# A nanobody against a Bacteroidota DUF2004 domain-containing protein

The surface covered by this nanobody was mostly helical, with loops at its margins, and mixed hydrophobic, polar and acidic side chains. It belonged to a DUF2004 domain-containing protein from Bacteroidota.

Target sequence, possibly one domain of the protein: MEKPDFKEIDIQKLKDYYNWKLNYGERIMKLDINFEIESTNQSELNQILEFINKIPEFDIQNQSYLESDFEQDASEVSDYLNFYLDELDESELAGIINLKNRKNSRNSLLMEKLNLIRVGIYPQHSYFGTFDYSIDINGEPCNQLLVVNINKDGTLYDITWES

Starting nanobody: QLQLVESGGGLVQPGGSLRLSCEASGFAVSSHGMGWYRQAPGKQRELVAFILKLGVTTYADSVKGRFTISRDNAKNTVYLQMNSLRPEDTAIYYCAALVATKVVAKTYWGKGTPVTVSS

Predicted starting complex, target first:
Amino acid sequence: MEKPDFKEIDIQKLKDYYNWKLNYGERIMKLDINFEIESTNQSELNQILEFINKIPEFDIQNQSYLESDFEQDASEVSDYLNFYLDELDESELAGIINLKNRKNSRNSLLMEKLNLIRVGIYPQHSYFGTFDYSIDINGEPCNQLLVVNINKDGTLYDITWES
Amino acid sequence: QLQLVESGGGLVQPGGSLRLSCEASGFAVSSHGMGWYRQAPGKQRELVAFILKLGVTTYADSVKGRFTISRDNAKNTVYLQMNSLRPEDTAIYYCAALVATKVVAKTYWGKGTPVTVSS
């Protein structure tokens, strides 16, 4: 994973918002840092950097949280995936997943198409990191987001569907 | 106790193949996410390949098309088939198990097996 240039962050002249577009695998991923209070210290910046260094690890952990949610009767992930199954016709779905695959459900095939498109860091918030996932339609991210919020240690805060 | 034991590493020429094995004990490999990570000297540990509980696979871009992760539930073993090996694939390879509940995920690591790709 490409790393952001932290030299842009000046503790003496802190902005409330910093953002980068970074190479993440074969995609461009957005990374942002959000300071509700425009004040920080070196210890907090070190925690942010440590969190950023773990984004690939957290991404895998978050996909496991999404799997666990999918197995529940009341599932945010299921609702999100069913949106695609209900809204797209067979031709559009065939552009995303292999409709001839009989080993796996269409939901499971769609889960393989989730891409991490943004990570937001909120060091002064009740959760620390927000991971936005989306499925491409016609080669472009859809505005429907499957959002995983995690604490600093990578434990799950919640999963939400946002548009 | 949850344990992971890697095997199958060694010295191989560029363009060669190796199959790494990870035998698990204390849990079923079908019940958790399983993966392979690697660490080259002076580098951070990086993801190579991962298979989630439901069977979704993920690969690092540098190994896509060359490496394949799979599992054999009867042998409680996860494999990494490595083809078309390159000198930059030289590293210690670690098996990992991602044991996740609804809200917590913890990674368990094997001891590693070294792979050297050199002419």

Residues are numbered sequentially along each chain, without an antibody numbering scheme. All structures and outcomes here were computed, and none was measured in the laboratory.

At the start, the binder's CDR2 loop lay against target Ile60, Gln63, Glu67, Glu71 and Glu112, while CDR3 met Ile60, Gln61, Tyr65 and Leu156. Each candidate carried one mutation and was compared with the design it was made from, the best so far, called the incumbent.

## CDR3 beside target Ile60 and Gln61

The short version for L98P was that predicted binding was far worse. Binder Leu98 had rested against target Ile60 and Gln61, and with proline the nanobody could not be placed reliably. Proline has less reach, lacks an amide hydrogen and restricts the backbone, so it may have disturbed both the contact and the shape of CDR3.

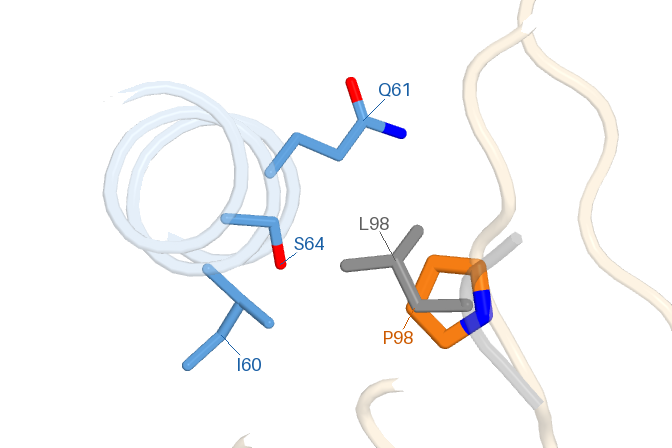
L98P laid onto the earlier pose, with the old side chain gray, the new one orange, and target Ile60, Gln61 and Ser64 blue. In every panel, a dashed line is a polar contact in that particular model; some don't hold up in repeat predictions, and the text doesn't count them.

## CDR2 around target Glu67 and Glu112

V56K was predicted to improve binding by a large margin. Binder Val56 had simply leaned on target Glu112. Lysine kept that contact and added hydrogen bonds to target Gln63 and the backbone of Leu114. Its long chain apparently carried a charged donor to acceptors beyond valine's reach, in an acidic neighborhood. This candidate became the incumbent.

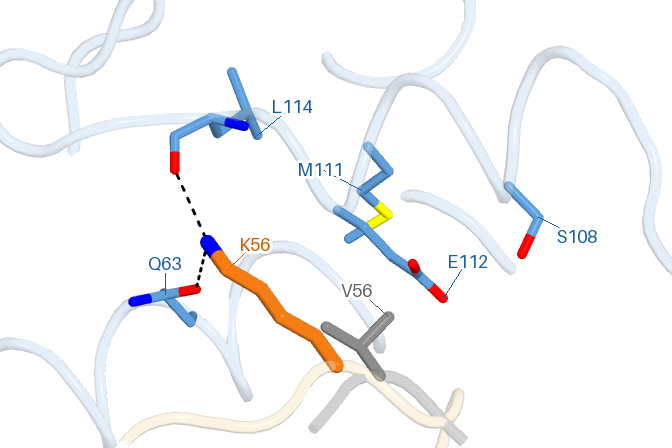
V56K among target Gln63, Ser108, Met111, Glu112 and Leu114.

Predicted affinity for L54N was severely compromised. Binder Leu54 had nestled against target Glu67 and Phe70, with a backbone hydrogen bond to Glu67. Asparagine held no consistent contact, and the nanobody took a different pose. The two side chains are similar in size, which suggested that leucine's hydrophobic character mattered.

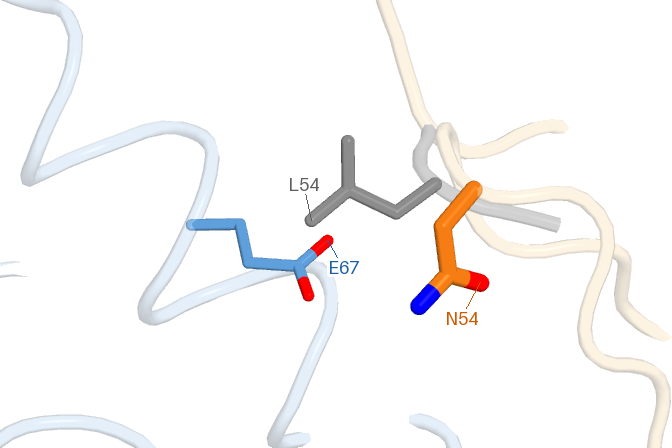
L54N near target Glu67, with the old binder laid onto the new pose.

In summary, G55R was predicted to be a neutral change. Binder Gly55 had only grazed target Glu67 and Glu112, whereas arginine formed a salt bridge with Glu112 and hydrogen bonds to target Asn104 and Ser108. Elsewhere, binder Leu54 and Ala100 gained packing, but Val103 lost its hydrogen bond to target Tyr65 and its packing against Leu156. Gains and losses may have cancelled, and glycine stayed.

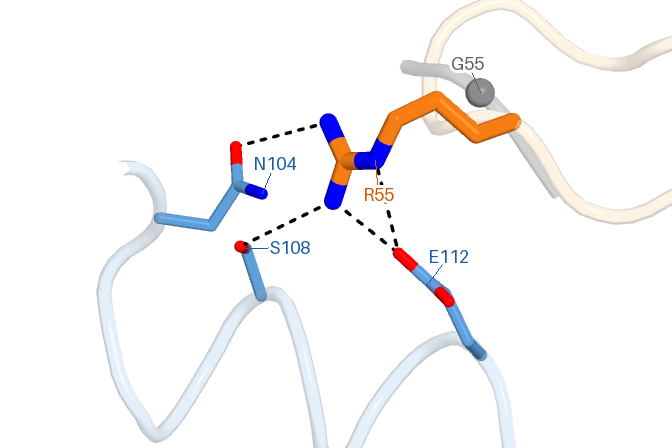
G55R with target Asn104, Ser108 and Glu112.

## CDR3 over target Ser64 and Tyr65

In the model, A100I rendered the binder stickier toward the target. Binder Ala100 had scarcely reached target Ser64, while isoleucine settled against both Ser64 and Tyr65. The larger, branched side chain plausibly filled spare room along the helix. The mutation joined V56K in the incumbent.

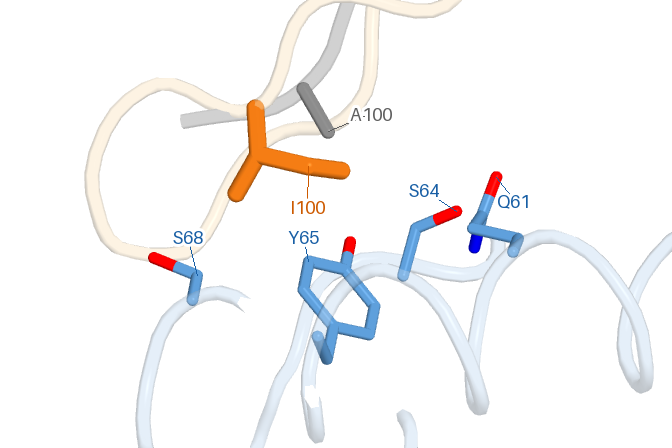
A100I beside target Gln61, Ser64, Tyr65 and Ser68.

## CDR2 facing target Glu112

For G55N, the short version was no expected change in binding. Binder Gly55 had brushed target Glu112, and asparagine found no lasting partner. Together with the arginine result, this suggested a position that accepted polar side chains without profiting from them. The mutation was not kept.

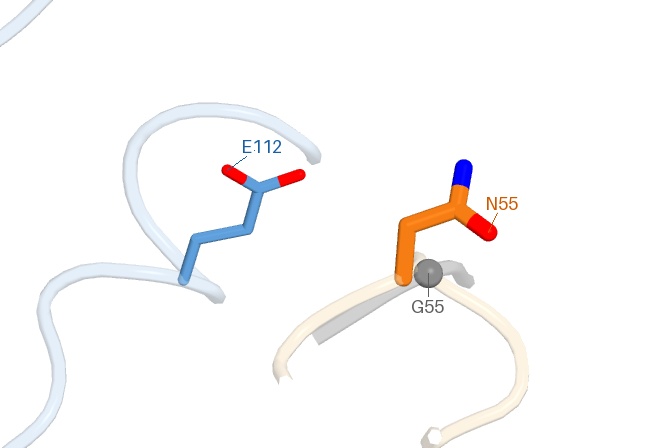
G55N near target Glu112.

K56L was predicted to impair binding severely. Binder Lys56 had lain along target Glu112 while hydrogen bonding to Gln63 and the Leu114 backbone, and the leucine variant gave no trustworthy pose. Neither leucine nor the original valine can make those side-chain bonds, which pointed to lysine's reach and amino group as the useful features.

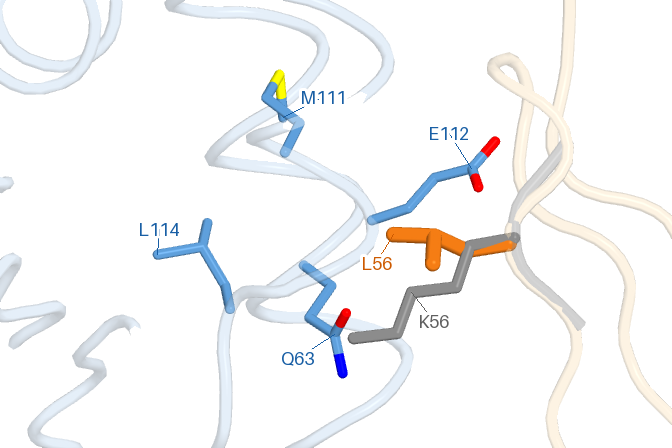
K56L laid onto the earlier pose, with target Gln63, Met111, Glu112 and Leu114.

## CDR3 between the target's helix and loop

Expected affinity for V104A was essentially unaltered. Both valine and alanine at this binder position only skimmed target Tyr65 and Thr155, so there seemed little to lose. Binder Val103 stopped packing against target Leu156, and binder Ala105 lost its backbone hydrogen bond to target Tyr65, without evident cost. The incumbent retained valine.

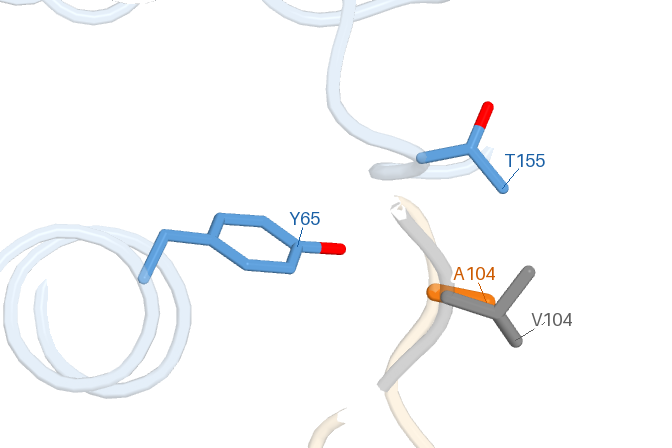
V104A with target Tyr65 and Thr155.

I100Y amounted to a large predicted setback. Binder Ile100 had covered target Ser64 and Tyr65, but tyrosine met Ser68, Asp69 and Leu156 in a shifted pose. The framework gained contacts with target Glu57 and Gln61. Meanwhile, binder Leu54 left target Phe70, and binder Lys56 lost its hold on target Glu112 and Leu114. The ring may have been too bulky to fit without pulling CDR2 out of place.

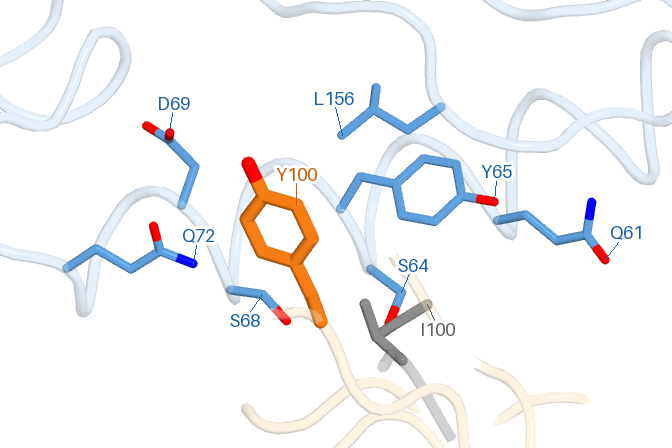
I100Y among target residues including Ser64, Tyr65, Ser68, Asp69 and Leu156.

As modelled, I100F left the binder far less sticky toward the target. Isoleucine's fit against target Ser64 and Tyr65 gave way to a complex with no dependable arrangement. Since phenylalanine lacks tyrosine's hydroxyl, the aromatic ring was the likelier problem in both candidates. Binder Ile100 was retained.

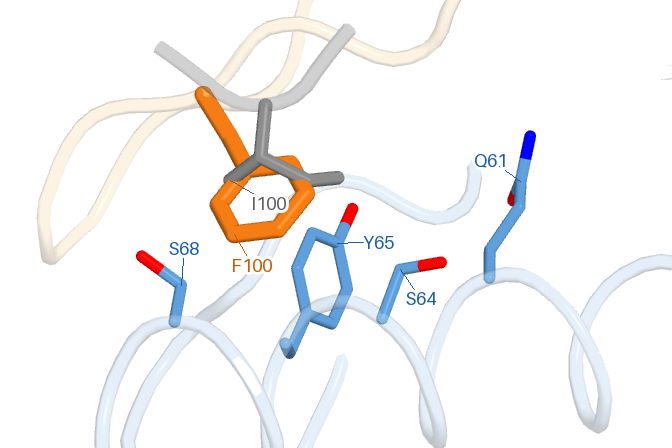
I100F beside target Gln61, Ser64, Tyr65 and Ser68.

## CDR2 along the target helix, from Ile60 to Phe70

The short version for L54N, now tried with binder Ile100 present, was again far worse predicted binding. Binder Leu54 had contacted target Glu67, Phe70 and Met111, and the asparagine variant could not be positioned with confidence. A polar amide seemed a poor substitute beside phenylalanine and methionine, where it would shed water for little return.

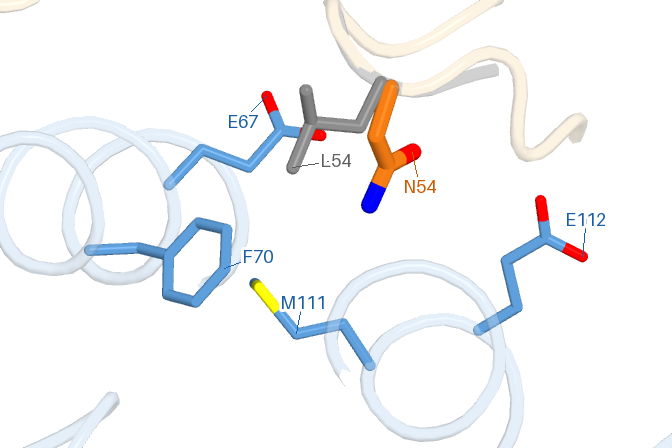
L54N laid onto the earlier pose, with target Glu67, Phe70, Met111 and Glu112.

F50Y was expected to weaken binding greatly. Like binder Phe50, tyrosine sat against target Ile60, and it added a hydrogen bond to Ser64. However, the pose shifted. Despite new packing elsewhere, binder Leu54 lost target Phe70, and binder Lys56 lost target Glu112 and Leu114. Accommodating the hydroxyl appeared to cost more than its bond repaid.

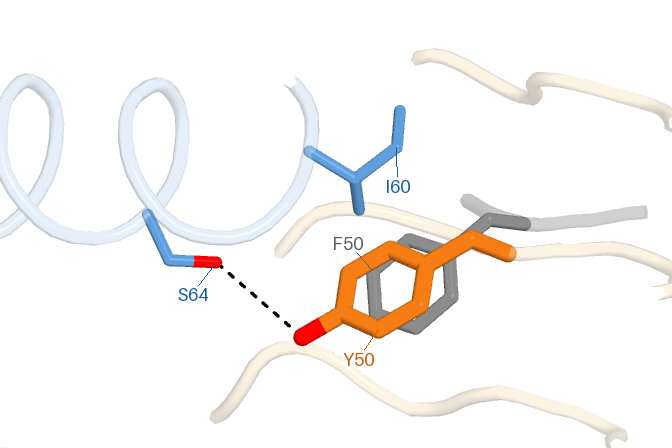
F50Y with target Ile60 and Ser64.

## CDR3 against target Leu156

Computed affinity for V103A was about the same. Alanine preserved what binder Val103 had done, making a backbone hydrogen bond to target Tyr65, pairing with the backbone of target Leu156 and resting against that residue. The position seemed to work chiefly through its main chain. The mutation was not adopted.

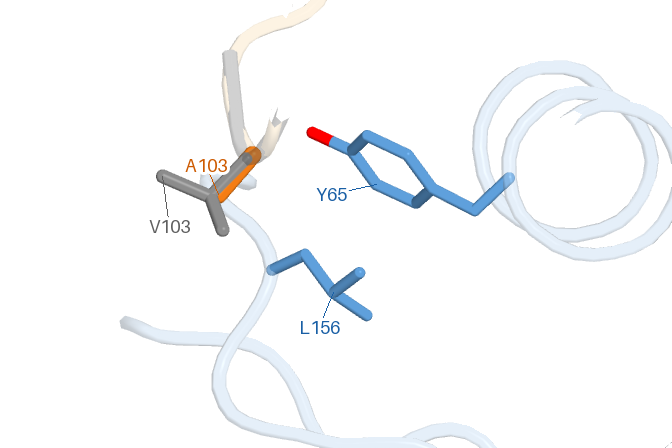
V103A with target Tyr65 and Leu156.

## CDR2 at target Ile60 and Gln63

In summary, F50W was a major predicted setback. Binder Phe50 had lain against target Ile60, whereas tryptophan yielded no credible pose. With tyrosine also faring badly, the site appeared to have room for a phenyl ring and little more.

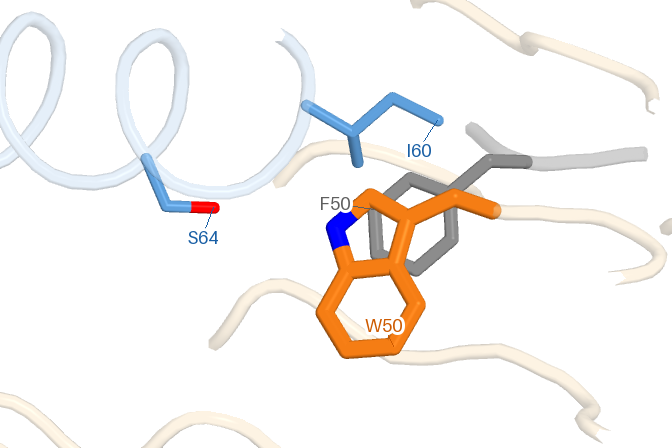
F50W with target Ile60 and Ser64.

L52I was predicted to make the binder much less sticky toward the target. Binder Leu52 had spanned target Gln63 and Glu67, but isoleucine kept only Glu67. Binder Leu54 also parted from target Phe70, and binder Lys56 lost its hydrogen bond to target Gln63 and its packing against Glu112. Moving the branch nearer the backbone apparently unsettled neighboring contacts, so leucine stayed.

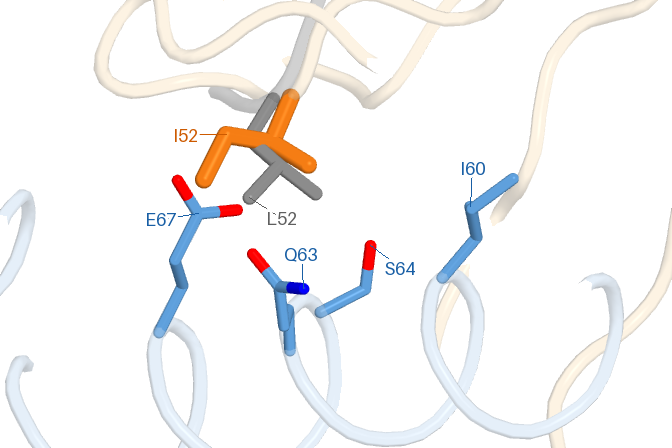
L52I among target Ile60, Gln63, Ser64 and Glu67.

## CDR3 near target Tyr65

The short version for K102G was better predicted binding. Binder Lys102 had made only glancing contact with target Tyr65 and Leu156, and glycine just brushed Tyr65. The contacts did not explain the gain, although glycine's backbone freedom may have eased the turn of CDR3. The mutation was carried forward.

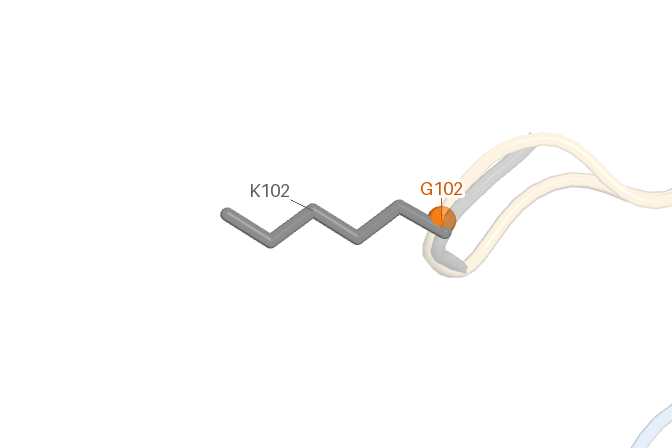
K102G, with no target residue close enough to be drawn.

## The whole interface

The best design combined V56K, A100I and K102G. It was predicted to bind far better than the starting nanobody, and its interface was modelled with confidence.

Final nanobody: QLQLVESGGGLVQPGGSLRLSCEASGFAVSSHGMGWYRQAPGKQRELVAFILKLGKTTYADSVKGRFTISRDNAKNTVYLQMNSLRPEDTAIYYCAALVITGVVAKTYWGKGTPVTVSS

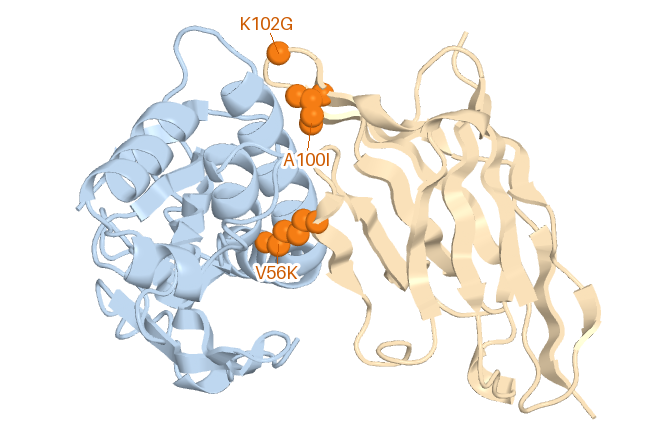
The final complex, with the target pale blue, the binder pale orange, and side chains that differ from the start shown as orange spheres.

The predictions favored a closely fitted CDR2. Binder Phe50 covered target Ile60, binder Leu52 spanned target Gln63 and Glu67, and binder Leu54 supplied a hydrophobic surface beside target Phe70. Position 56 did best with lysine, a long, positively charged donor that reached target Gln63 and the Leu114 backbone.

In CDR3, they favored leucine at 98, a medium-sized aliphatic side chain at 100 and glycine at 102, with binder residues 103 and 105 providing backbone hydrogen bonds. Binder positions 55, 103 and 104 tolerated the substitutions tried but gained nothing. Salt bridges from binder Lys53 and Lys64 to target Glu71 and Glu26, respectively, were present but never probed by mutation.

The changes to avoid in the binder, according to the models, were proline at 98, aromatic rings at 100, enlarged rings at 50, isoleucine at 52, asparagine at 54 and aliphatic replacements for Lys56. New contacts did not make up for a shifted pose that drew binder Leu54 and Lys56 away from their partners.